Side chain substitutions in a minibinder against a bacterial cupin

The target was a bacterial cupin domain-containing protein.

Target sequence: MKRRAFLPLLGVAPWGLAAAVRSPFRLMQPEQLHFQDDGIIPNNVYPLLVYRQAFTTRDAAGAAWLEQHFAANNWTNSWRNGVYNFHHYHSTSHEVLGVYAGTALLHLGGEKGQKVTVQAGDILVIPAGVGHKDLGSTDLGIVGAYPDGRSWDVNRGLPGERPKTDKNIAALPRPTTDPYLGKAGGLLTTWR

Starting binder sequence: VTDAELKTEAERLLREAREMLDAARAAGVSDAQRKQMLLKFLGQDSNMRMISRYFDDFMRLLQ

Predicted starting complex, target first:
Amino acid sequence: MKRRAFLPLLGVAPWGLAAAVRSPFRLMQPEQLHFQDDGIIPNNVYPLLVYRQAFTTRDAAGAAWLEQHFAANNWTNSWRNGVYNFHHYHSTSHEVLGVYAGTALLHLGGEKGQKVTVQAGDILVIPAGVGHKDLGSTDLGIVGAYPDGRSWDVNRGLPGERPKTDKNIAALPRPTTDPYLGKAGGLLTTWR
Amino acid sequence: VTDAELKTEAERLLREAREMLDAARAAGVSDAQRKQMLLKFLGQDSNMRMISRYFDDFMRLLQ
């Protein structure tokens, strides 16, 4: 197991010059999942977005594609791993997860939330405050990234976290681009 | 992977994380930045079952 120094990648994908109107990225509408504050996990009024089978690269090539694509849309400070197997949420940043390998059953929105199967090719855009937990996974590989490269925290729904985490969530700037669709849609239309 | 193997790996990573955090503290890295360094360390190609099981032990390194 090797630990890599985290270096920001400088570069712009040339998609704007070569992109055709038949690109699958420009036509995709995400699934929207809404979660209420359950008194433990704050969740968010913004929906969690799911892009099913959004990209076709896998494994190391898939991870690299996700990092580059998210970075081109100003979602950076990325990592490669999985999801914790306890309920948690981030209060200091929104998050995107891209699945480049394997499968998982995720519990989203806290204990009273929704259980969702994800697999390689899927992208999830998680508003700050929305709970997530791995209930079981197989060979899972995930790239996580953050708008403006924001730092994140880890909150578990424990006493003493709120209302500070609520204030953090409320103070977050609205992202100017969707991590998958850029300026073409996604959170720009659903996070209002 | 057995429970004993998970514990051995966790002990190794706890030592590595402690060394990293001690060096960062000695270099004047802020509490907030050291916390982010730890979370990124845990977000690297590691066994998430082990990381989840020992999460509180890792977080105690920030004290």

All structures and binding effects described here were computed, and none has been checked by experiment.

1. V29A with D45Q came out far worse in predicted binding than the starting sequence, which remained the working design. Binder loop position 29 had no stable contact with either residue. On helix 2, Asp45 had grazed target Arg80 and Asn81, whereas Gln45 made a backbone hydrogen bond to Asn81. Binder Gly43 also bonded to Asn81, but Leu42 and Gln44 lost their backbone bonds to it, and Gln36 stopped packing against target Trp152. These shifts did not clearly explain so large a drop.

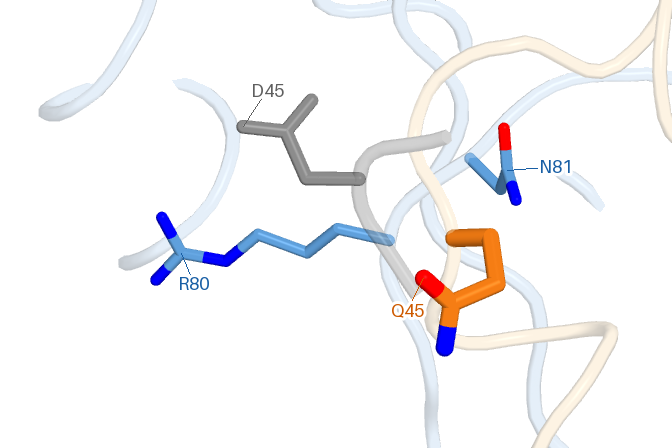
D45Q beside target Arg80 and Asn81, with the old side chain in gray, the new one in orange and target residues in blue. Only one of the repeated predictions is pictured each time, with dashes for its possible hydrogen bonds; the discussion ignores those that don't recur across predictions.

2. Against the working design, L42M with S52N was predicted to give a better binder, and both substitutions were kept. On helix 3, Asn52 retained serine's hydrogen bond to the backbone of target Asn85, while its packing shifted from Asn85 and Phe86 to Tyr84 and Asn85. On helix 2, Met42 only brushed target Asn81, and the backbone bonds from binder positions 42 and 44 disappeared. Those bonds therefore seemed dispensable, though neither substitution could be credited alone.

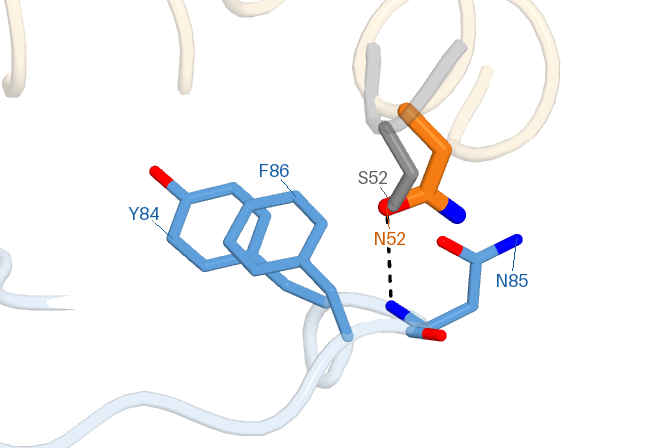
S52N beside target Tyr84, Asn85 and Phe86.

3. The G43M design was expected to bind far more avidly than the working design, and replaced it. Glycine at this helix 2 position had offered only a backbone hydrogen bond to target Asn81. Methionine kept that bond and packed against target Trp79, Asn81 and Tyr84. Its long, flexible, nonpolar side chain probably covered aromatic surface that glycine could not reach, and it may also have steadied the helix.

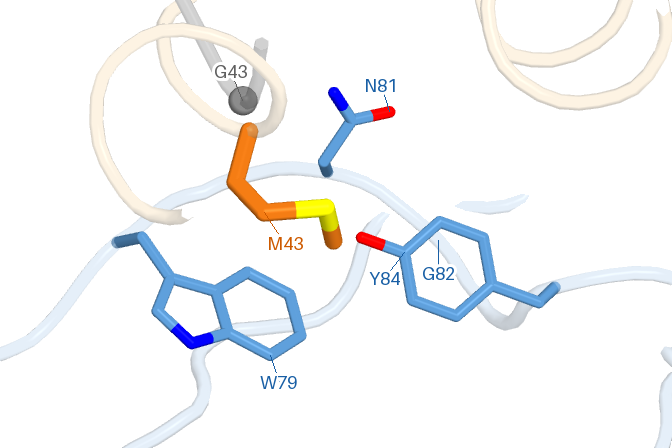
G43M with target Trp79, Asn81, Gly82 and Tyr84.

4. Modeled binding moved downward from the working design after M43H with N52A, so neither was kept. Binder His43 still met target Trp79 and Tyr84 and held the backbone bond to Asn81, but no longer packed against Asn81. Binder Ala52 touched target Phe86, giving up the packing on Tyr84 and Asn85 and the bond to the Asn85 backbone. Either a stiffer, more polar residue at 43 or the missing polar group at 52 could have been responsible.

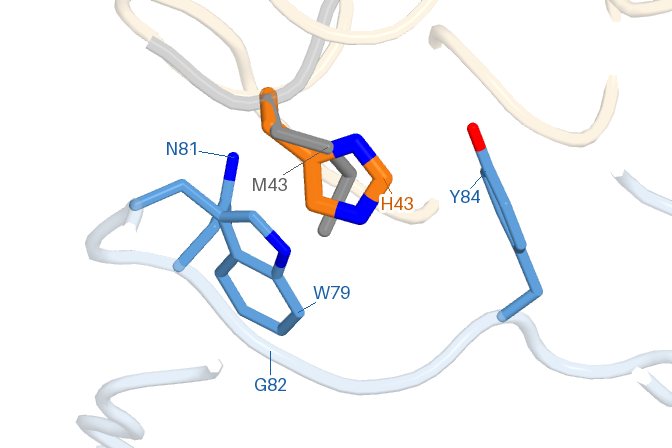
M43H with target Trp79, Asn81, Gly82 and Tyr84.

5. F55P, compared with the working design, was predicted to be worse and was dropped. On helix 3, Phe55 had rested against target Tyr84, Phe86, Val154 and Arg156, whereas proline reached only Phe86. Binder Ile51 picked up target Phe86, and binder Met59 met Phe86 and Val154, but binder Ser46 lost its backbone bond to target Asn81. The new packing apparently did not make up for removing the ring, and proline may also have distorted the helix.

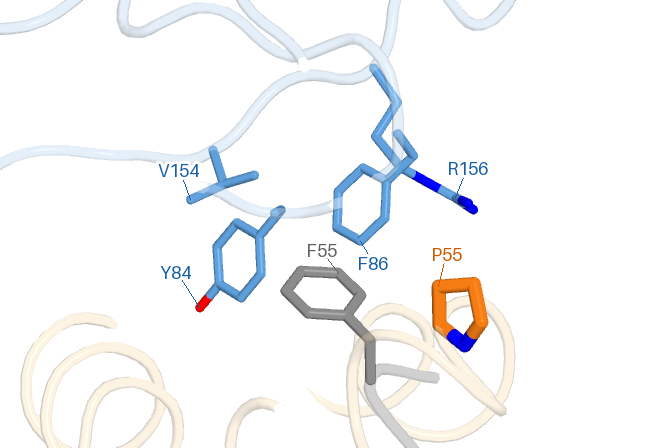
F55P with target Tyr84, Phe86, Val154 and Arg156.

6. Against the working design, S46N was predicted to leave binding about the same, and it was not adopted. Serine and asparagine at this binder loop position each made a backbone hydrogen bond to target Asn81. Because the main chain supplied that contact, the choice between these small polar side chains probably mattered little.

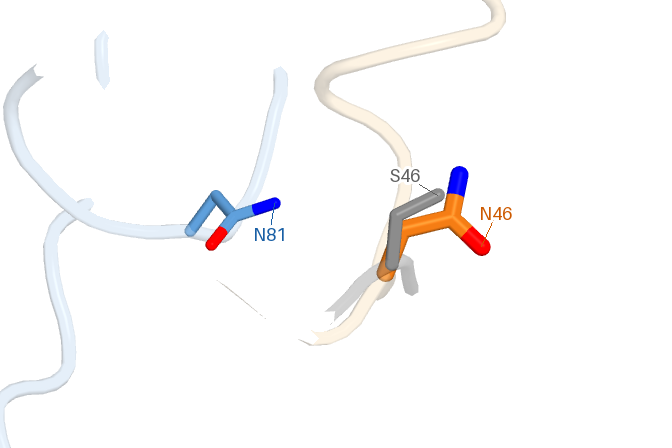
S46N beside target Asn81.

7. The N52H design was expected to bind less avidly than the working design, so Asn52 stayed. Histidine preserved the packing on target Tyr84 and Asn85 and the bond to the Asn85 backbone, and added hydrogen bonds to the Val83 backbone and the Asn85 side chain. Binder Phe55 meanwhile lost touch with target Arg156. The contacts gave no clear reason for the decline, a reminder that extra hydrogen bonds need not improve a design.

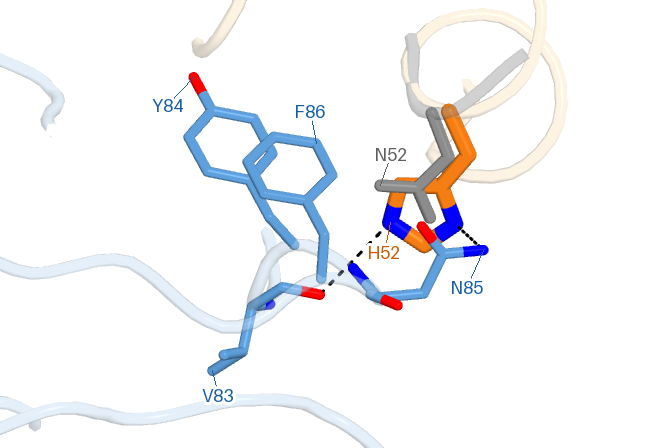
N52H with target Val83, Tyr84, Asn85 and Phe86.

8. Modeled binding fell far below that of the working design after F55K, which was discarded. Binder Lys55 kept the contact with target Phe86 but lost Tyr84 and Val154. Where the ring had packed against target Arg156, there was now a positive charge close to another. Lost aromatic packing combined with repulsion was a plausible reason why lysine fared even worse than proline.

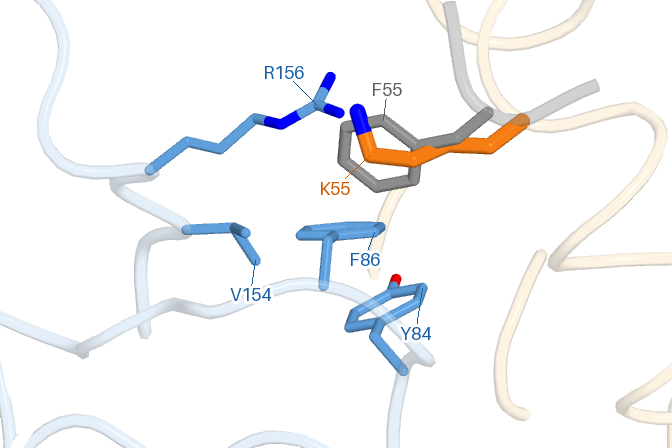
F55K with target Tyr84, Phe86, Val154 and Arg156.

9. M42Y with F55L came out far worse than the working design in the prediction, and neither was retained. The binder could not be placed reliably on the target, so its new contacts were unknown. Previously, binder Met42 had only skimmed target Asn81 and Tyr84, while Phe55 had packed broadly. Leucine may have been a poor stand-in for the flat ring, or the bulkier Tyr42 may have interfered.

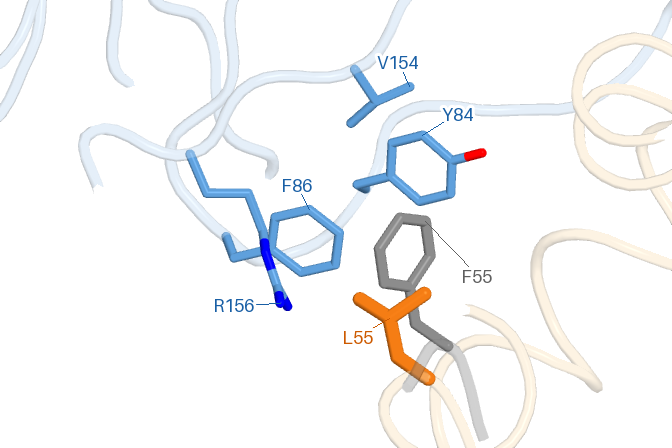
F55L overlaid on the earlier design's pose, with target Tyr84, Phe86, Val154 and Arg156.

10. Against the working design, D45S with M48I was predicted to give an essentially unchanged binder, and the pair was set aside. On helix 3, Met48 had packed along target Asn81, Gly82, Val83 and Tyr84. Isoleucine covered the same stretch, with a backbone bond to Asn81 replacing the packing there. Binder Ser45 made no lasting contact, and Gln44 gained a bond to the backbone of target Ser78. Binder Gln36 let go of target Trp152, as Phe55 did of target Val154. These changes were either minor or offset one another.

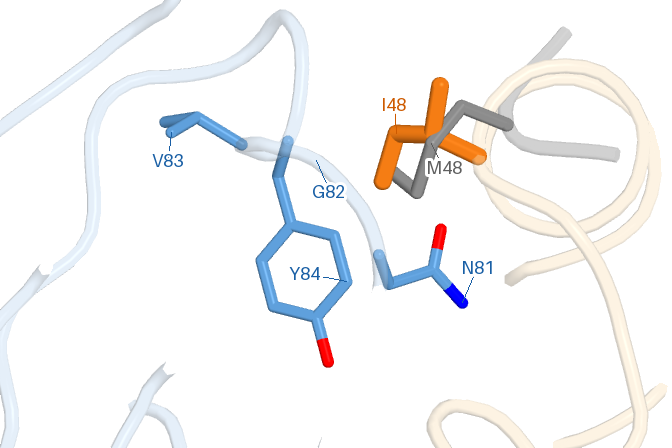
M48I with target Asn81, Gly82, Val83 and Tyr84.

11. The design carrying K7R and M48R was expected to bind less avidly than the working design and was not kept. Position 7, on binder helix 1, had no persistent target contact before or after. Binder Arg48 packed only against target Asn81, leaving Gly82, Val83 and Tyr84, and binder Ser46 lost its backbone bond to Asn81. A charged side chain plausibly suited this largely nonpolar stretch poorly, although M48R was not tested alone.

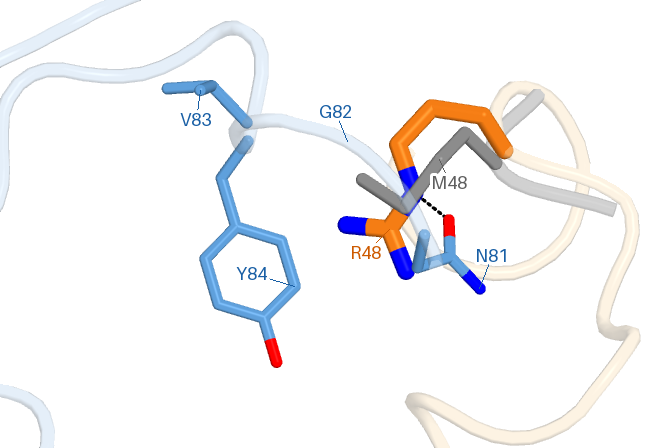
M48R with target Asn81, Gly82, Val83 and Tyr84.

12. Modeled binding moved neither clearly up nor down after D56E, so the working design kept Asp56. Both acids at this helix 3 position formed a salt bridge with target Arg156, suggesting that the pairing tolerated a longer side chain. Binder Phe55 stopped packing against Arg156 at no evident cost, which made the same loss a weak explanation for design 7.

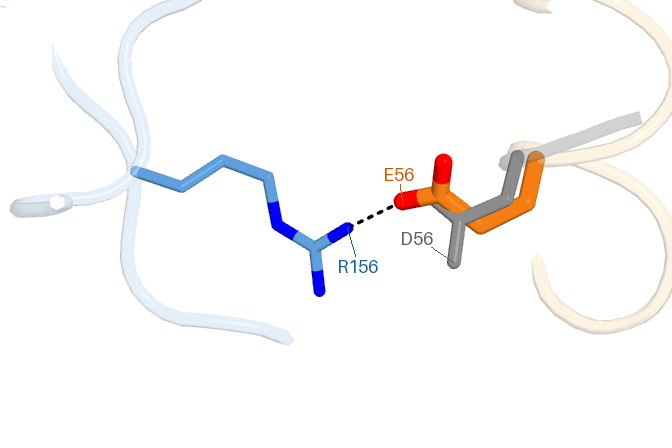
D56E beside target Arg156.

13. F55Y, set against the working design, was predicted to be roughly equivalent, and Phe55 stayed. Binder Tyr55 still packed against target Tyr84 and Phe86, though no longer against Val154 or Arg156. Since proline and lysine had both lost Tyr84, this suggested that a ring meeting the target's aromatic pair was the more valuable part of the interaction.

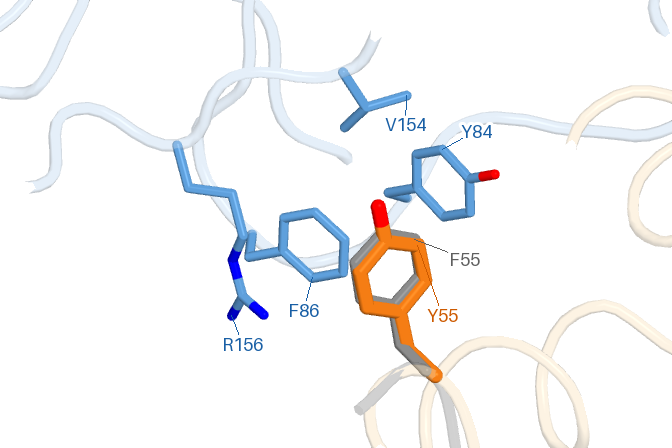
F55Y with target Tyr84, Phe86, Val154 and Arg156.

14. Against the working design, L39R, N52S and F55W together were predicted to make a far poorer binder, and none was carried forward. On helix 2, Leu39 had packed against target Trp152, Asp153 and Val154. Arginine lost Val154 but bonded to the Trp152 backbone. Binder Ser52 bonded to the backbone and side chain of target Asn85 and shifted its packing to Phe86, while Trp55 kept all of phenylalanine's partners. So much contact survived that the drop was hard to explain, though burying a charge at 39 or crowding at 55 might have contributed.

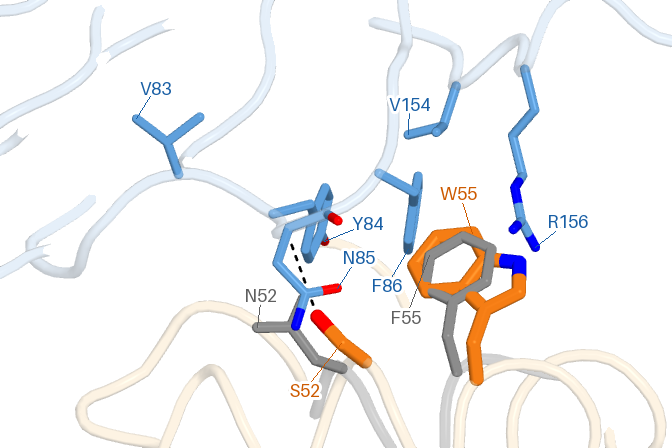
F55W and N52S with target Tyr84, Asn85, Phe86, Val154 and Arg156.

15. The design combining L39I, N52D and D56G was expected to bind far less avidly than the working design and was rejected. No trustworthy bound arrangement emerged, so any explanation rested on chemistry. Binder Gly56 could not form the salt bridge with target Arg156, and Asp52 lacked the amide donor that asparagine could offer the backbone of target Asn85. Ile39 also changed the shape facing target Trp152. Their effects could not be separated.

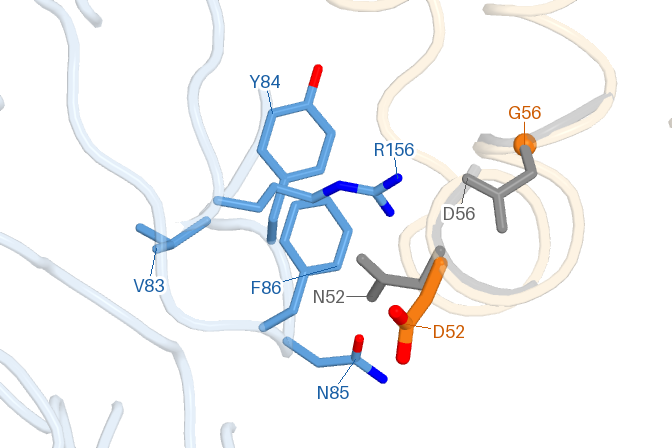
N52D and D56G overlaid on the earlier design's pose, with target Tyr84, Asn85, Phe86 and Arg156.

16. Modeled binding moved downward after L39M, M48P and N52Q, leaving the working design in place. Binder Met39 held target Trp152 and Val154 but lost Asp153, and Pro48 held target Asn81 and Gly82 but lost Val83 and Tyr84. Binder Gln52 kept asparagine's packing while bonding to target Asp134 and the Val83 backbone instead of Asn85. Binder Ser46 gained a bond to target Asn81, and Phe55 lost target Val154 and Arg156. Thinner packing may have outweighed the new polar contacts.

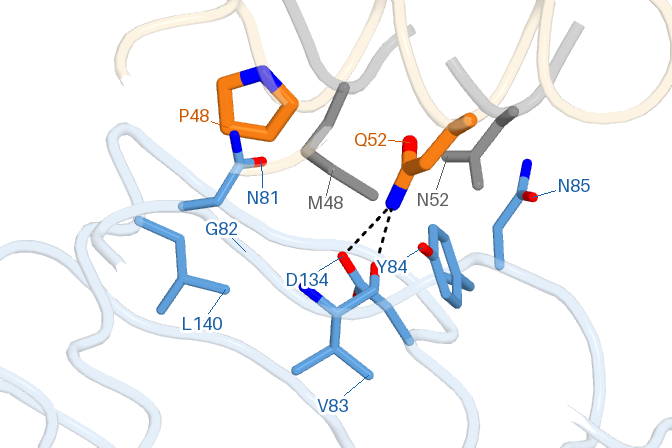
N52Q and M48P with target Asn81, Gly82, Val83, Tyr84, Asn85 and Asp134.

17. L39V, N52I and F55N together were predicted to be far worse than the working design and were dropped. The modeled complex was too uncertain to read contacts from. Valine shortened the binder side chain that had met target Trp152, isoleucine removed the polar group that had bonded to target Asn85, and asparagine removed the ring beside target Tyr84 and Phe86. Any of these could have contributed.

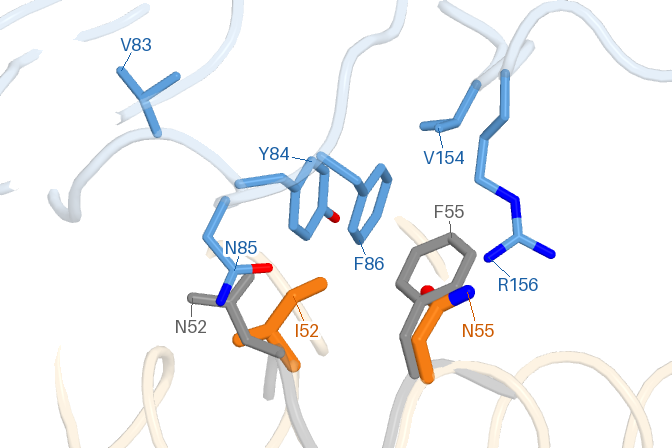
N52I and F55N overlaid on the earlier design's pose, with target Tyr84, Asn85, Phe86, Val154 and Arg156.

18. Against the working design, S46G, N47S and N52S together were predicted to give a better binder, and all were kept. In the binder loop, Gly46 preserved the backbone bond to target Asn81, and Ser47 lightly touched that residue where Asn47 had made no regular contact. Binder Ser52 kept its packing on target Asn85 and the bond to its backbone, but left Tyr84. These small changes did not account for the gain. Glycine may have let the loop turn more easily, but no design isolated it.

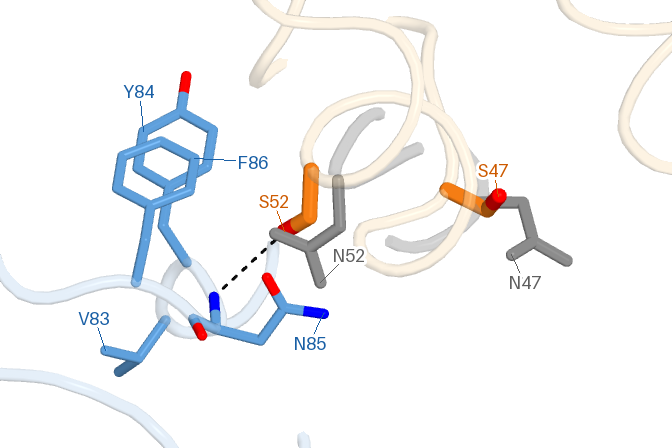
N52S and N47S with target Val83, Tyr84, Asn85 and Phe86.

Design 18 was the best overall and was predicted to bind far better than the start, with a confidently modeled interface. It carried L42M, G43M, S46G and N47S, while position 52 had returned to its original serine.

Final binder sequence: VTDAELKTEAERLLREAREMLDAARAAGVSDAQRKQMLLKFMMQDGSMRMISRYFDDFMRLLQ

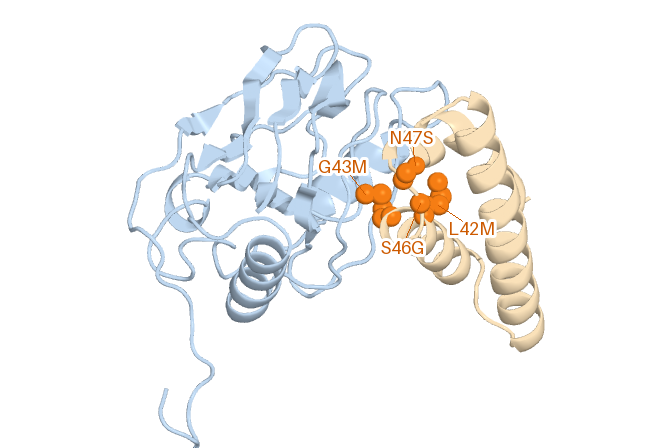
The final complex, with the target in pale blue, the binder in pale orange and side chains that differ from the start as orange spheres.

Overall, the predictions favored nonpolar side chains laid against the target's aromatic-rich loops. The clearest case was binder Met43 against target Trp79, Asn81 and Tyr84, the only substitution to give a gain by itself. Binder position 55 did best with phenylalanine or tyrosine against target Tyr84 and Phe86. Position 48 suited methionine, and apparently isoleucine, along target Gly82 to Tyr84. Binder Leu39 covered target Trp152 to Val154, and its replacements appeared only in combinations that fared worse. Binder Gln36, Lys40 and Ile51 also contacted the target but were never varied.

Around that packing, the predictions favored a binder backbone able to hydrogen bond to target Asn81 from positions 43 and 46, a small neutral donor such as serine or asparagine at 52 for the backbone of target Asn85, and either acid at 56 for target Arg156. They argued against lysine or proline at binder position 55 and histidine at 52. Less certainly, because these came with other substitutions, they also argued against arginine at 39 or 48, proline at 48, leucine, asparagine or tryptophan at 55, and removing the donor at 52 or the acid at 56.